# Substitutions in an antibody Fv against mono-oxygenase ydhR

The target is the bacterial mono-oxygenase ydhR: MSSLKKVFVYTELQFSVPFEDVPWKKINEGIKKQEGFVRKTWLSGLNSGTVGGLYEFNSLESAQKFAWDYFPNEPRAFGVSFQTKLFDGEIVEAASRDMNSPHYD

The starting antibody Fv, numbered sequentially along each chain: VH: EVQLVQSGAEVKKPGASVKVSCKASGYTITDYAMHWVRQAPGQGLEWIGYIYPFLGITTYRRKFQGRVTMTADTSTSTVYMELSSLRSEDTAVYYCARTKGMTQSLGYWGQGTLVTVSS VL: DVQVTQSPSSLSASVGDRVTITCRSSQSIKFFFSVDLLSWYLHKPGKAPQLLIYEADDRASGVPDRFSGSGSGTDFTLTISSLQPEDFATYYCQQFYNRPLTFGQGTKVEIK

Co-folded model of the target and the binder:
């Protein structure tokens, strides 16, 4: 696990507005500078009142730093619930390629 | 066009309660948080709390915890703030304010409701 | 609690003057590494406050371009490049990085 070169992080924040009112351009610039960050797909809840993302990191250490050390502090400041989950990106490679995942080109 | 129209001025005695309404139009009230802010005579702006009507989530400033209740009626697009156990220092203009977006800047304001607490 | 402190408390200026007001936060109010959670409002007696600037440097809809915001982290500035008669008012900064939401004490801009 400590040698993983691909880790996914799912995030969800229970405080959503219409996506045009999310400051995604500024957020993207900050996230792109984070250690180990590779790419993110934004997720907007259809009827869950949530906004979030699926992140790809190039190491377990960078993914954990983002998901455990950084992300939870921000939603707690707003007083809203949130979720983070980490996923092994290597063990699922063959299955993901068969589904044409862009994360395994 | 987003508009917030508040109920009229109130005169109350110490110990009573007041319930101020804020009728919203031009948007779906479950999409944004509604904040309440007051200004006492000669003072600056003071935040009371907010309600996010989607799930009825409320957050109150600690000094008002236990005295304030915020509710929403989505069928009438109206948000309410009730303040109990009124004191003379609760005399203020009370504003509802809708967020502009996720970062909780207060983009749209009601006209204000003067609440006067006097014996 | 995160506190924001404005300077000056009041100032006198003439129409056409360049005016600057500062707001200092007791801690960094930067969200997701890049979004400063600082807003500026204009408030006149008998009227509701008006949002001028959000996210430190973004002008709200309908706000004239003589108003601009700058700064990052803890130190922020509102600038009025050429003061107009309608700009005599009290200005407030506001943060909501952490509960409670707090306003600065206000800066009253008066005609000289």
């Amino acid at each position: 696990m400590s040698s993983l070169k691909k880790v996914f992080v799912y995030t969800e924040l229970q405080f959503s507005v219409p996506f045009e009112d999310v400051p995604w351009k500024k957020i993207n610039e900050g996230i792109k500078k984070q250690e180990g960050f590779v790419r993110k797909t934004w997720l907007s809840g259809l009827n869950s009142g949530t906004v979030g993302g699926l992140y790809e990191f190039n190491s377990l250490e960078s993914a954990q730093k983002f998901a455990w050390d950084y992300f939870p502090n921000e939603p707690r400041a707003f007083g809203v619930s949130f979720q983070t989950k980490l996923f092994d990106g290597e063990i699922v490679e063959a299955a993901s390629r068969d589904m044409n995942s862009p994360h395994y080109d | 066009e987003v508009q917030l129209v508040q109920s009229g001025a109130e005169v109350k005695k110490p110990g009573a309660s007041v319930k101020v309404s804020c009728k919203a139009s031009g948007y779906t009230i479950t999409d944004y948080a509604m904040h309440w802010v007051r200004q006492a005579p000669g003072q600056g702006l003071e935040w009371i709390g907010y309600i996010y009507p989607f799930l009825g989530i409320t957050t109150y400033r600690r000094k008002f915890q236990g005295r304030v209740t915020m509710t929403a009626d989505t069928s009438t697009s109206t948000v309410y703030m009730e303040l109990s156990s009124l004191r003379s220092e609760d005399t203020a203009v009370y504003y509802c304010a809708r967020t502009k977006g996720m970062t909780q800047s207060l983009g749209y304001w009601g006209q204000g409701t003067l609440v006067t607490v006097s014996s | 609690d995160v506190q924001v402190t404005q300077s000056p408390s009041s100032l006198s200026a003439s129409v056409g003057d360049r005016v600057t007001i500062t707001c200092r936060s007791s801690q960094s109010i930067k969200f997701f590494f890049s979004v400063d959670l600082l807003s500026w409002y204009l408030h006149k007696p008998g009227k509701a406050p008006q949002l001028l600037i959000y996210e430190a440097d973004d002008r709200a809809s309908g706000v004239p371009d003589r108003f601009s915001g700058s700064g990052s982290g803890t130190d922020f500035t509102l600038t009025i490049s050429s003061l107009q008669p309608e700009d005599f008012a009290t200005y407030y900064c506001q943060q909501f990085y952490n509960r409670p939401l707090t306003f600065g004490q206000g800066t009253k801009v008066e005609i000289k």

Every structure and effect described here is predicted, and none comes from measurement.

## Heavy-chain M102R

In which direction does M102R, in CDR-H3, shift affinity for the target?

Prediction: Downward; affinity likely drops sharply. Heavy-chain Met102 rests against target Val22 and Pro23 and shares a backbone hydrogen bond with Asp21. With arginine, no reliable binding pose emerges, perhaps because a charge suits this nonpolar patch poorly. The starting design remains the current lead.

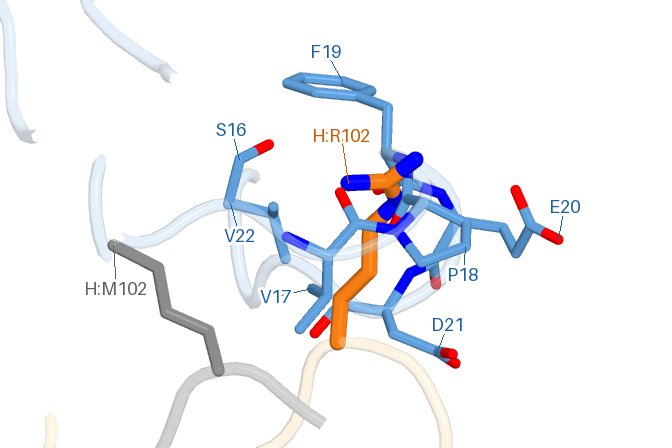
Heavy-chain M102R, laid onto the starting pose near target Asp21 and Val22, with the old side chain gray, the new one orange and target residues blue. Only one of the repeated predictions is pictured each time, with dashes for its possible hydrogen bonds; some don't hold up in repeat predictions, and the text doesn't count them.

## Heavy-chain Q104R

True or false: the Q104R variant, altered in CDR-H3, binds less tightly than the current lead.

Prediction: True; it is expected to bind far less tightly. Heavy-chain Gln104 lies against target Phe15, whereas the arginine variant cannot be placed with confidence and is dropped. A longer, charged side chain may be hard to accommodate beside that ring.

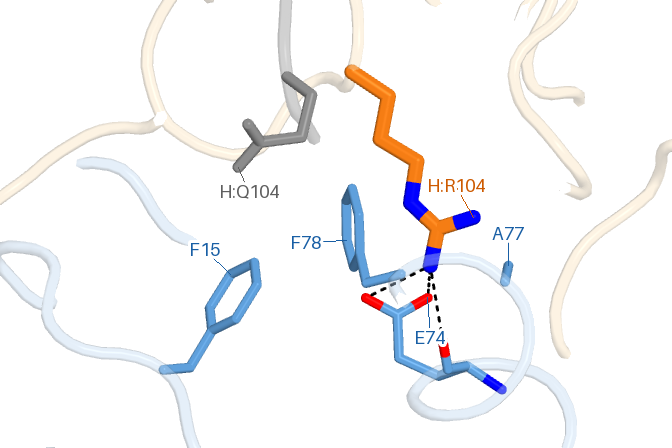
Heavy-chain Q104R with target Phe15, Glu74, Ala77 and Phe78.

## Light-chain S34Y

Can S34Y, in CDR-L1, be regarded as beneficial for engaging the target?

Prediction: No, it is modelled as highly detrimental. Light-chain Ser34 hydrogen-bonds to the backbone of target Lys26, a close approach that probably favors a small side chain. Tyrosine leaves the pose uncertain, so serine stays.

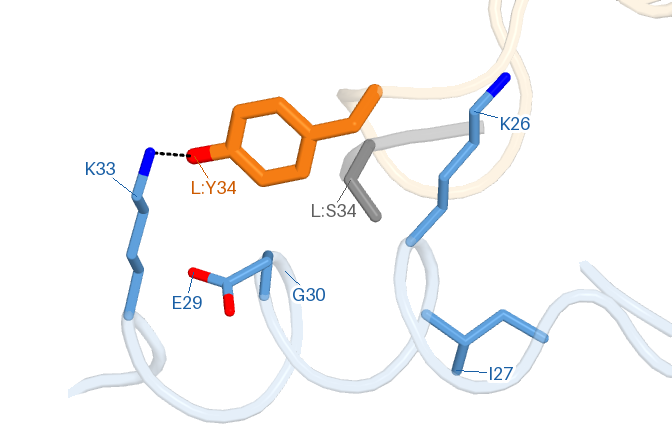
Light-chain S34Y with target Lys26, Glu29 and Gly30.

## Light-chain F31T

Does the F31T variant, altered in CDR-L1, outperform the current lead at binding?

Prediction: No, it likely underperforms by a wide margin. Light-chain Phe31 covers target Glu74 and Phe78, and threonine is presumably too short to replace its ring. The variant yields no dependable complex and is set aside.

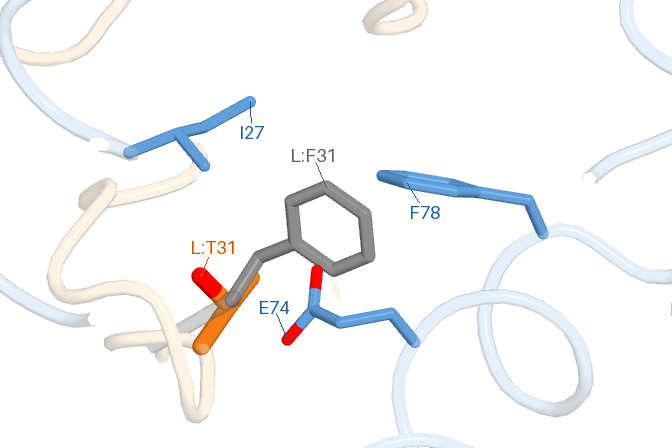
Light-chain F31T with target Ile27, Glu74 and Phe78.

## Heavy-chain A33W

Which way does A33W, in CDR-H1, move affinity?

Prediction: Upward; affinity likely rises greatly. Heavy-chain Ala33 makes no lasting contact, but tryptophan reaches target Phe15, Val17 and Phe78 and hydrogen-bonds to the Phe78 backbone. The indole appears to fill a vacant hydrophobic space while satisfying its own NH group.

Nearby, heavy-chain Thr30 gains a backbone hydrogen bond to target Ser16, and heavy-chain Tyr52 meets target Val80, although contacts with target Ser48 and Phe66 lapse. This variant becomes the current lead.

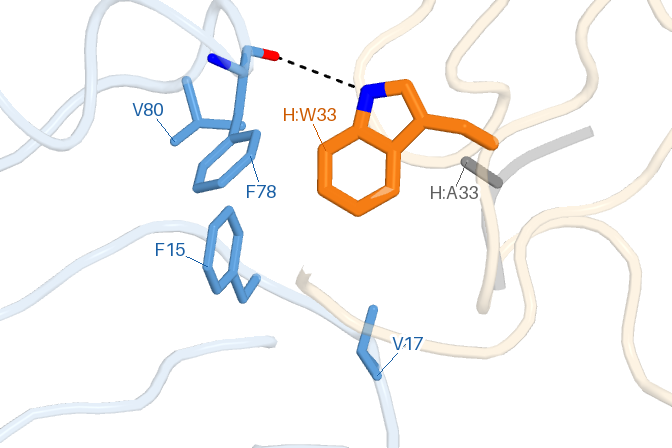
Heavy-chain A33W with target Phe15, Val17, Phe78 and Val80.

## Heavy-chain Q104W

True or false: the Q104W variant binds less tightly than the current lead.

Prediction: True; computed binding is weaker. Heavy-chain Gln104 now sits against target Phe78, and so does tryptophan, so the contacts do not explain the decline. Together with the arginine result, it suggests limited room for larger side chains. Glutamine is retained.

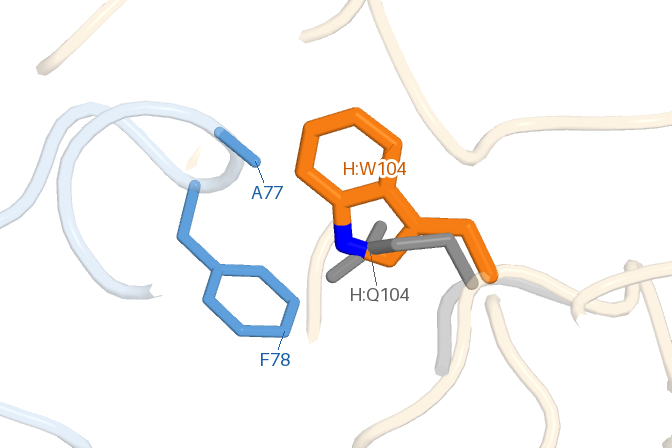
Heavy-chain Q104W with target Ala77 and Phe78.

## Heavy-chain F54Y

Is F54Y, in CDR-H2, beneficial for engaging the target?

Prediction: No, it is likely inconsequential. Either ring at heavy-chain position 54 lies against target Ser16 and Gly49, and the added hydroxyl finds no evident partner. The current lead keeps phenylalanine.

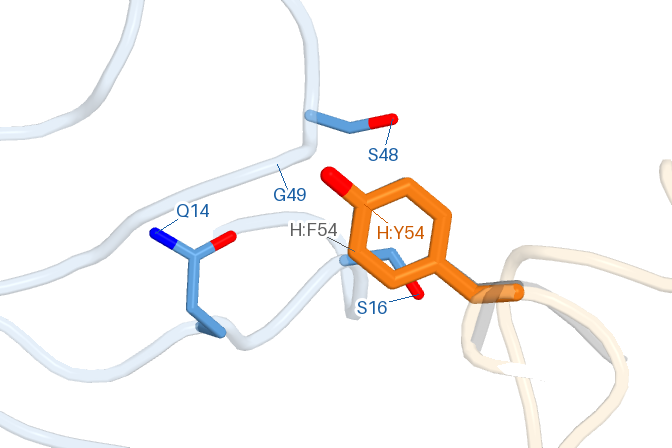
Heavy-chain F54Y with target Ser16 and Gly49.

## Light-chain V35E

Does the V35E variant, altered in CDR-L1, bind better than the current lead?

Prediction: No, it is expected to bind far worse. Light-chain Val35 presses against target Lys26, while glutamate only grazes Pro23, Lys26 and Ile27 and forms no salt bridge. Light-chain Phe31 also loses target Phe78.

In the starting model, light-chain Glu55, Asp57 and Asp58 already pair with that lysine, so another acid may crowd like charges while sacrificing nonpolar contact. Valine stays.

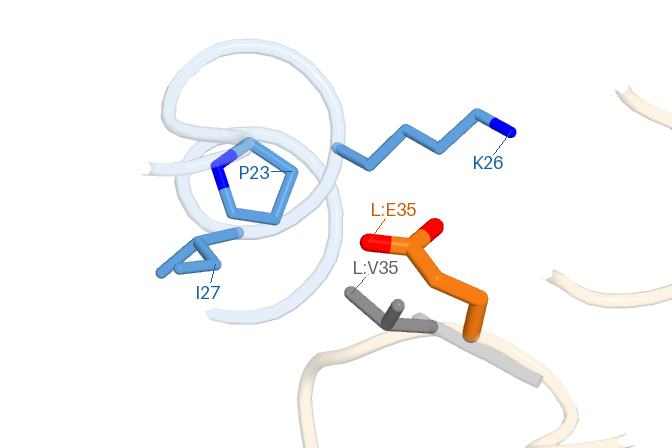
Light-chain V35E with target Pro23, Lys26 and Ile27.

## Heavy-chain F54K

In which direction does F54K shift affinity?

Prediction: Downward; affinity likely drops. Lysine trades the ring's packing against target Ser16 and Gly49 for a hydrogen bond to Ser16. Heavy-chain Trp33 and Tyr52 also lose their packing with target Phe78 and Val80, respectively. Since tyrosine is tolerated, a flat aromatic face seems to be what matters. Lysine is not adopted.

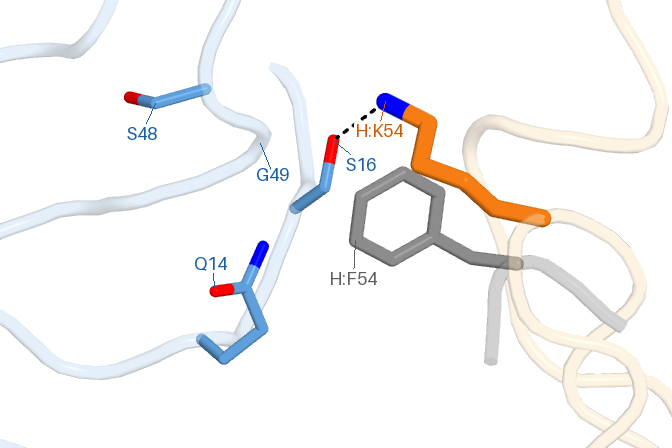
Heavy-chain F54K with target Gln14, Ser16 and Gly49.

## Light-chain F31N

True or false: the F31N variant holds the target less tightly than the current lead does.

Prediction: True; modelled binding is much weaker. Asparagine touches and hydrogen-bonds to target Glu74 but gives up Phe78, while heavy-chain Trp33 loses packing against target Val17 and Phe78. As with threonine, a small polar group seems unable to stand in for the ring, which is kept.

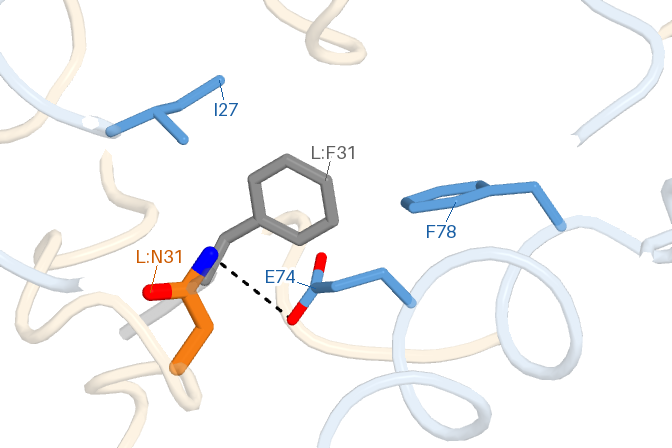
Light-chain F31N with target Ile27, Glu74 and Phe78.

## Heavy-chain I57K

Can I57K, in CDR-H2, be regarded as beneficial for binding?

Prediction: Yes, it is computed to be beneficial. Heavy-chain Ile57 only brushes target Gly79, whereas lysine settles against it. Heavy-chain Tyr50 gains a hydrogen bond to that glycine's backbone, heavy-chain Phe54 reaches target Phe15, and light-chain Leu37 meets target Phe78. No salt bridge appears, so lysine's reach may matter more than its charge. This variant, which also carries A33W, becomes the current lead.

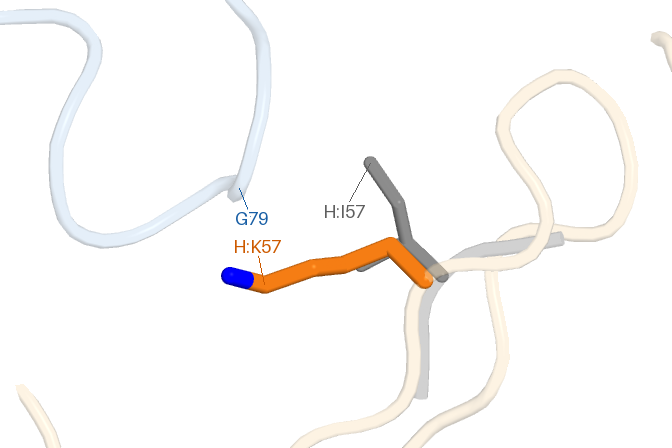
Heavy-chain I57K with target Gly79.

## Light-chain R99Q

Does the R99Q variant, altered in CDR-L3, outperform the current lead?

Prediction: No, they likely perform alike. Light-chain Arg99 hydrogen-bonds to the backbone of target Arg76 and leans on Ala77, while glutamine bonds to the Ala77 backbone. The exchange looks even, suggesting that the charge is dispensable. The lead is unchanged.

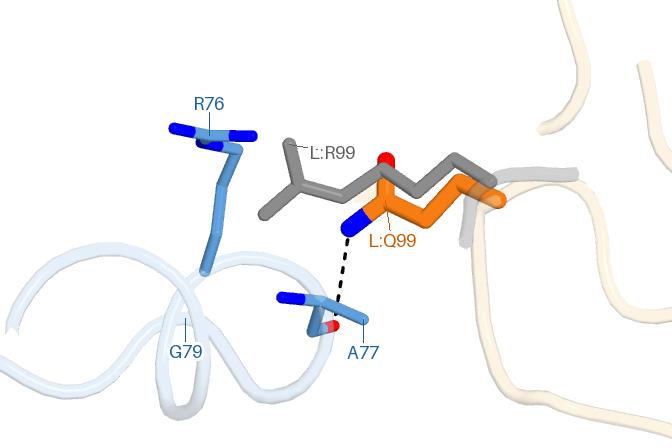
Light-chain R99Q with target Arg76, Ala77 and Gly79.

## Heavy-chain T103D

Which way does T103D, in CDR-H3, move affinity?

Prediction: Downward; affinity likely falls steeply. Heavy-chain Thr103 rests on target Pro23, but aspartate holds no consistent contact. Heavy-chain Phe54 also slips off target Phe15, and light-chain Leu37 off target Phe78. A carboxylate probably gains too little beside proline to repay shedding its water. Threonine stays.

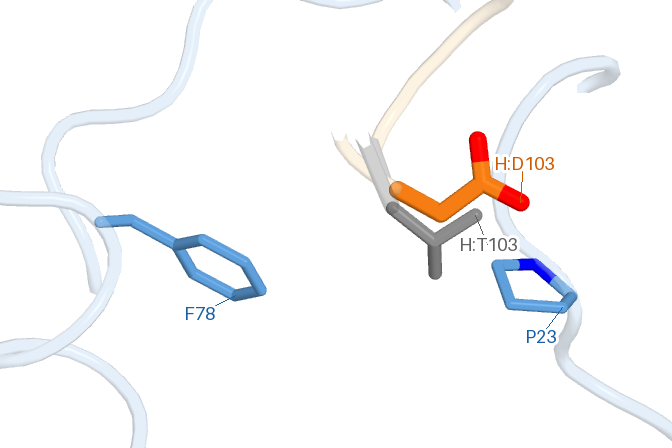
Heavy-chain T103D with target Pro23 and Phe78.

## Light-chain Y97H

True or false: the Y97H variant, altered in CDR-L3, binds less tightly than the current lead.

Prediction: False; expected binding is roughly equal. Both side chains merely skim target Glu74 and Ala77, so the position seems peripheral. Heavy-chain Tyr52 loses target Val80 at no apparent cost. The substitution is not carried forward.

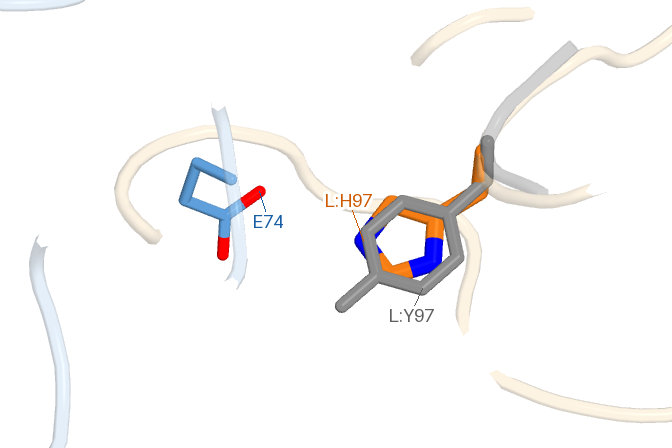
Light-chain Y97H with target Glu74.

## Heavy-chain Y50I

Does Y50I, in CDR-H2, benefit engagement of the target?

Prediction: No, it is likely detrimental. Heavy-chain Tyr50 hydrogen-bonds to the target backbone at Ala77, Phe78 and Gly79. Isoleucine, shorter and without a hydroxyl, makes no persistent contact. Heavy-chain Trp33 also loses target Val17 and its bond to Phe78, suggesting that the tyrosine helps position the indole. Tyrosine is retained.

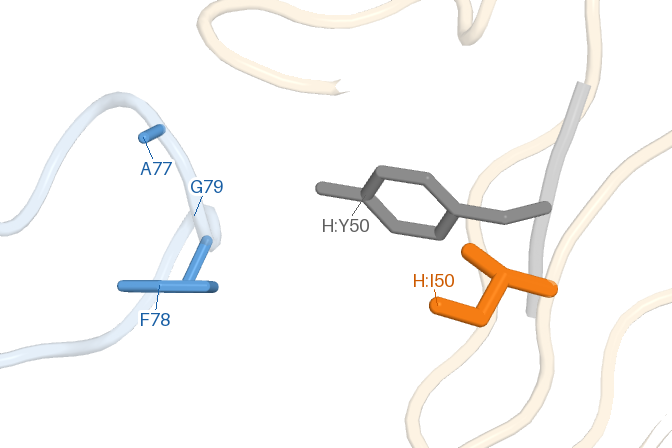
Heavy-chain Y50I with target Ala77, Phe78 and Gly79.

## Light-chain S34W

Does the S34W variant outperform the current lead at binding?

Prediction: No, it underperforms in the model. Tryptophan spreads over target Glu29, Gly30 and Lys33 but forfeits serine's hydrogen bond to the Lys26 backbone. Heavy-chain Tyr50 also loses its bond to target Ala77. Given the S34Y result too, a compact hydrogen-bond donor seems worth more here than aromatic surface. Serine stays.

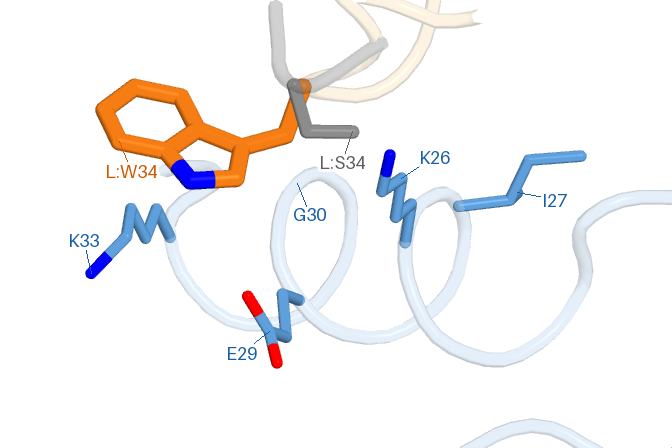
Light-chain S34W with target Lys26, Glu29, Gly30 and Lys33.

## Light-chain F32N

In which direction does F32N, in CDR-L1, shift affinity?

Prediction: Downward; affinity likely drops. Light-chain Phe32 nestles against target Phe71 and Glu74, bonding to the latter through its own backbone. Asparagine instead hydrogen-bonds with target Tyr70 and Asn73, while heavy-chain Trp33 and Tyr50 lose bonds to the target backbone. The new polar contacts apparently cannot offset these losses, and the variant is dropped.

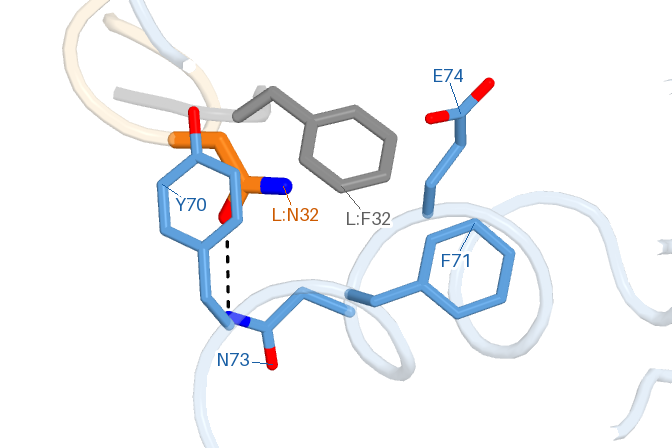
Light-chain F32N with target Tyr70, Phe71, Asn73 and Glu74.

## Heavy-chain T103Y

True or false: the T103Y variant binds less tightly than the current lead.

Prediction: True; computed binding is far weaker. Tyrosine keeps threonine's contact with target Pro23, adds Phe78 and hydrogen-bonds to Glu74. However, heavy-chain Trp33 loses its bond to the target backbone at Phe78, and heavy-chain Tyr50 loses those at Ala77 and Gly79. The bulky ring may nudge the target off these anchors. Threonine, both small and neutral, is kept.

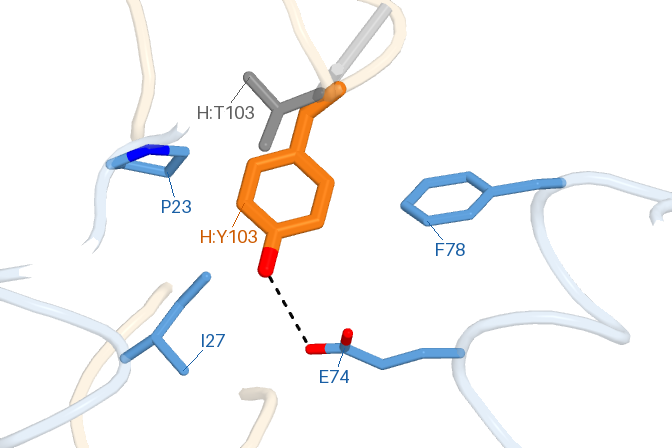
Heavy-chain T103Y with target Pro23, Glu74 and Phe78.

## The resulting design

The best design overall carries heavy-chain A33W and I57K and is predicted to bind far better than the starting Fv, with moderate confidence in its modelled interface.

Its sequence: VH: EVQLVQSGAEVKKPGASVKVSCKASGYTITDYWMHWVRQAPGQGLEWIGYIYPFLGKTTYRRKFQGRVTMTADTSTSTVYMELSSLRSEDTAVYYCARTKGMTQSLGYWGQGTLVTVSS VL: DVQVTQSPSSLSASVGDRVTITCRSSQSIKFFFSVDLLSWYLHKPGKAPQLLIYEADDRASGVPDRFSGSGSGTDFTLTISSLQPEDFATYYCQQFYNRPLTFGQGTKVEIK

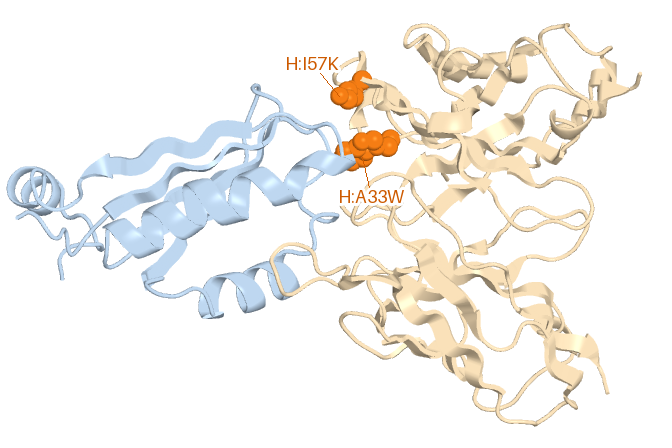
The whole complex, with the target pale blue, the binder pale orange and the side chains introduced by heavy-chain A33W and I57K as orange spheres.

## What ydhR wants from a binder

The predictions favor covering the hydrophobic surface around target Phe15, Val17, Phe78 and Val80 while hydrogen-bonding to the backbone from Ala77 to Gly79. Heavy-chain Trp33 does both, supported by the hydroxyl of heavy-chain Tyr50 and the long side chain of heavy-chain Lys57. Aromatic rings are also preferred at heavy-chain position 54 and light-chain positions 31 and 32.

In heavy-chain CDR-H3, the models favor uncharged Met102, Thr103 and Gln104. Around target Lys26, they favor small, polar Ser34 and nonpolar Val35 in the light chain, whose Glu55, Asp57 and Asp58 supply salt bridges that no variant tests. Light-chain positions 97 and 99 appear more forgiving.

The predictions argue against adding charge or bulk at heavy-chain positions 102 to 104, placing an aromatic at light-chain 34 or an acid at light-chain 35, and swapping well-packed rings for polar groups. New contacts seem a poor bargain when they cost those of heavy-chain Trp33 and Tyr50.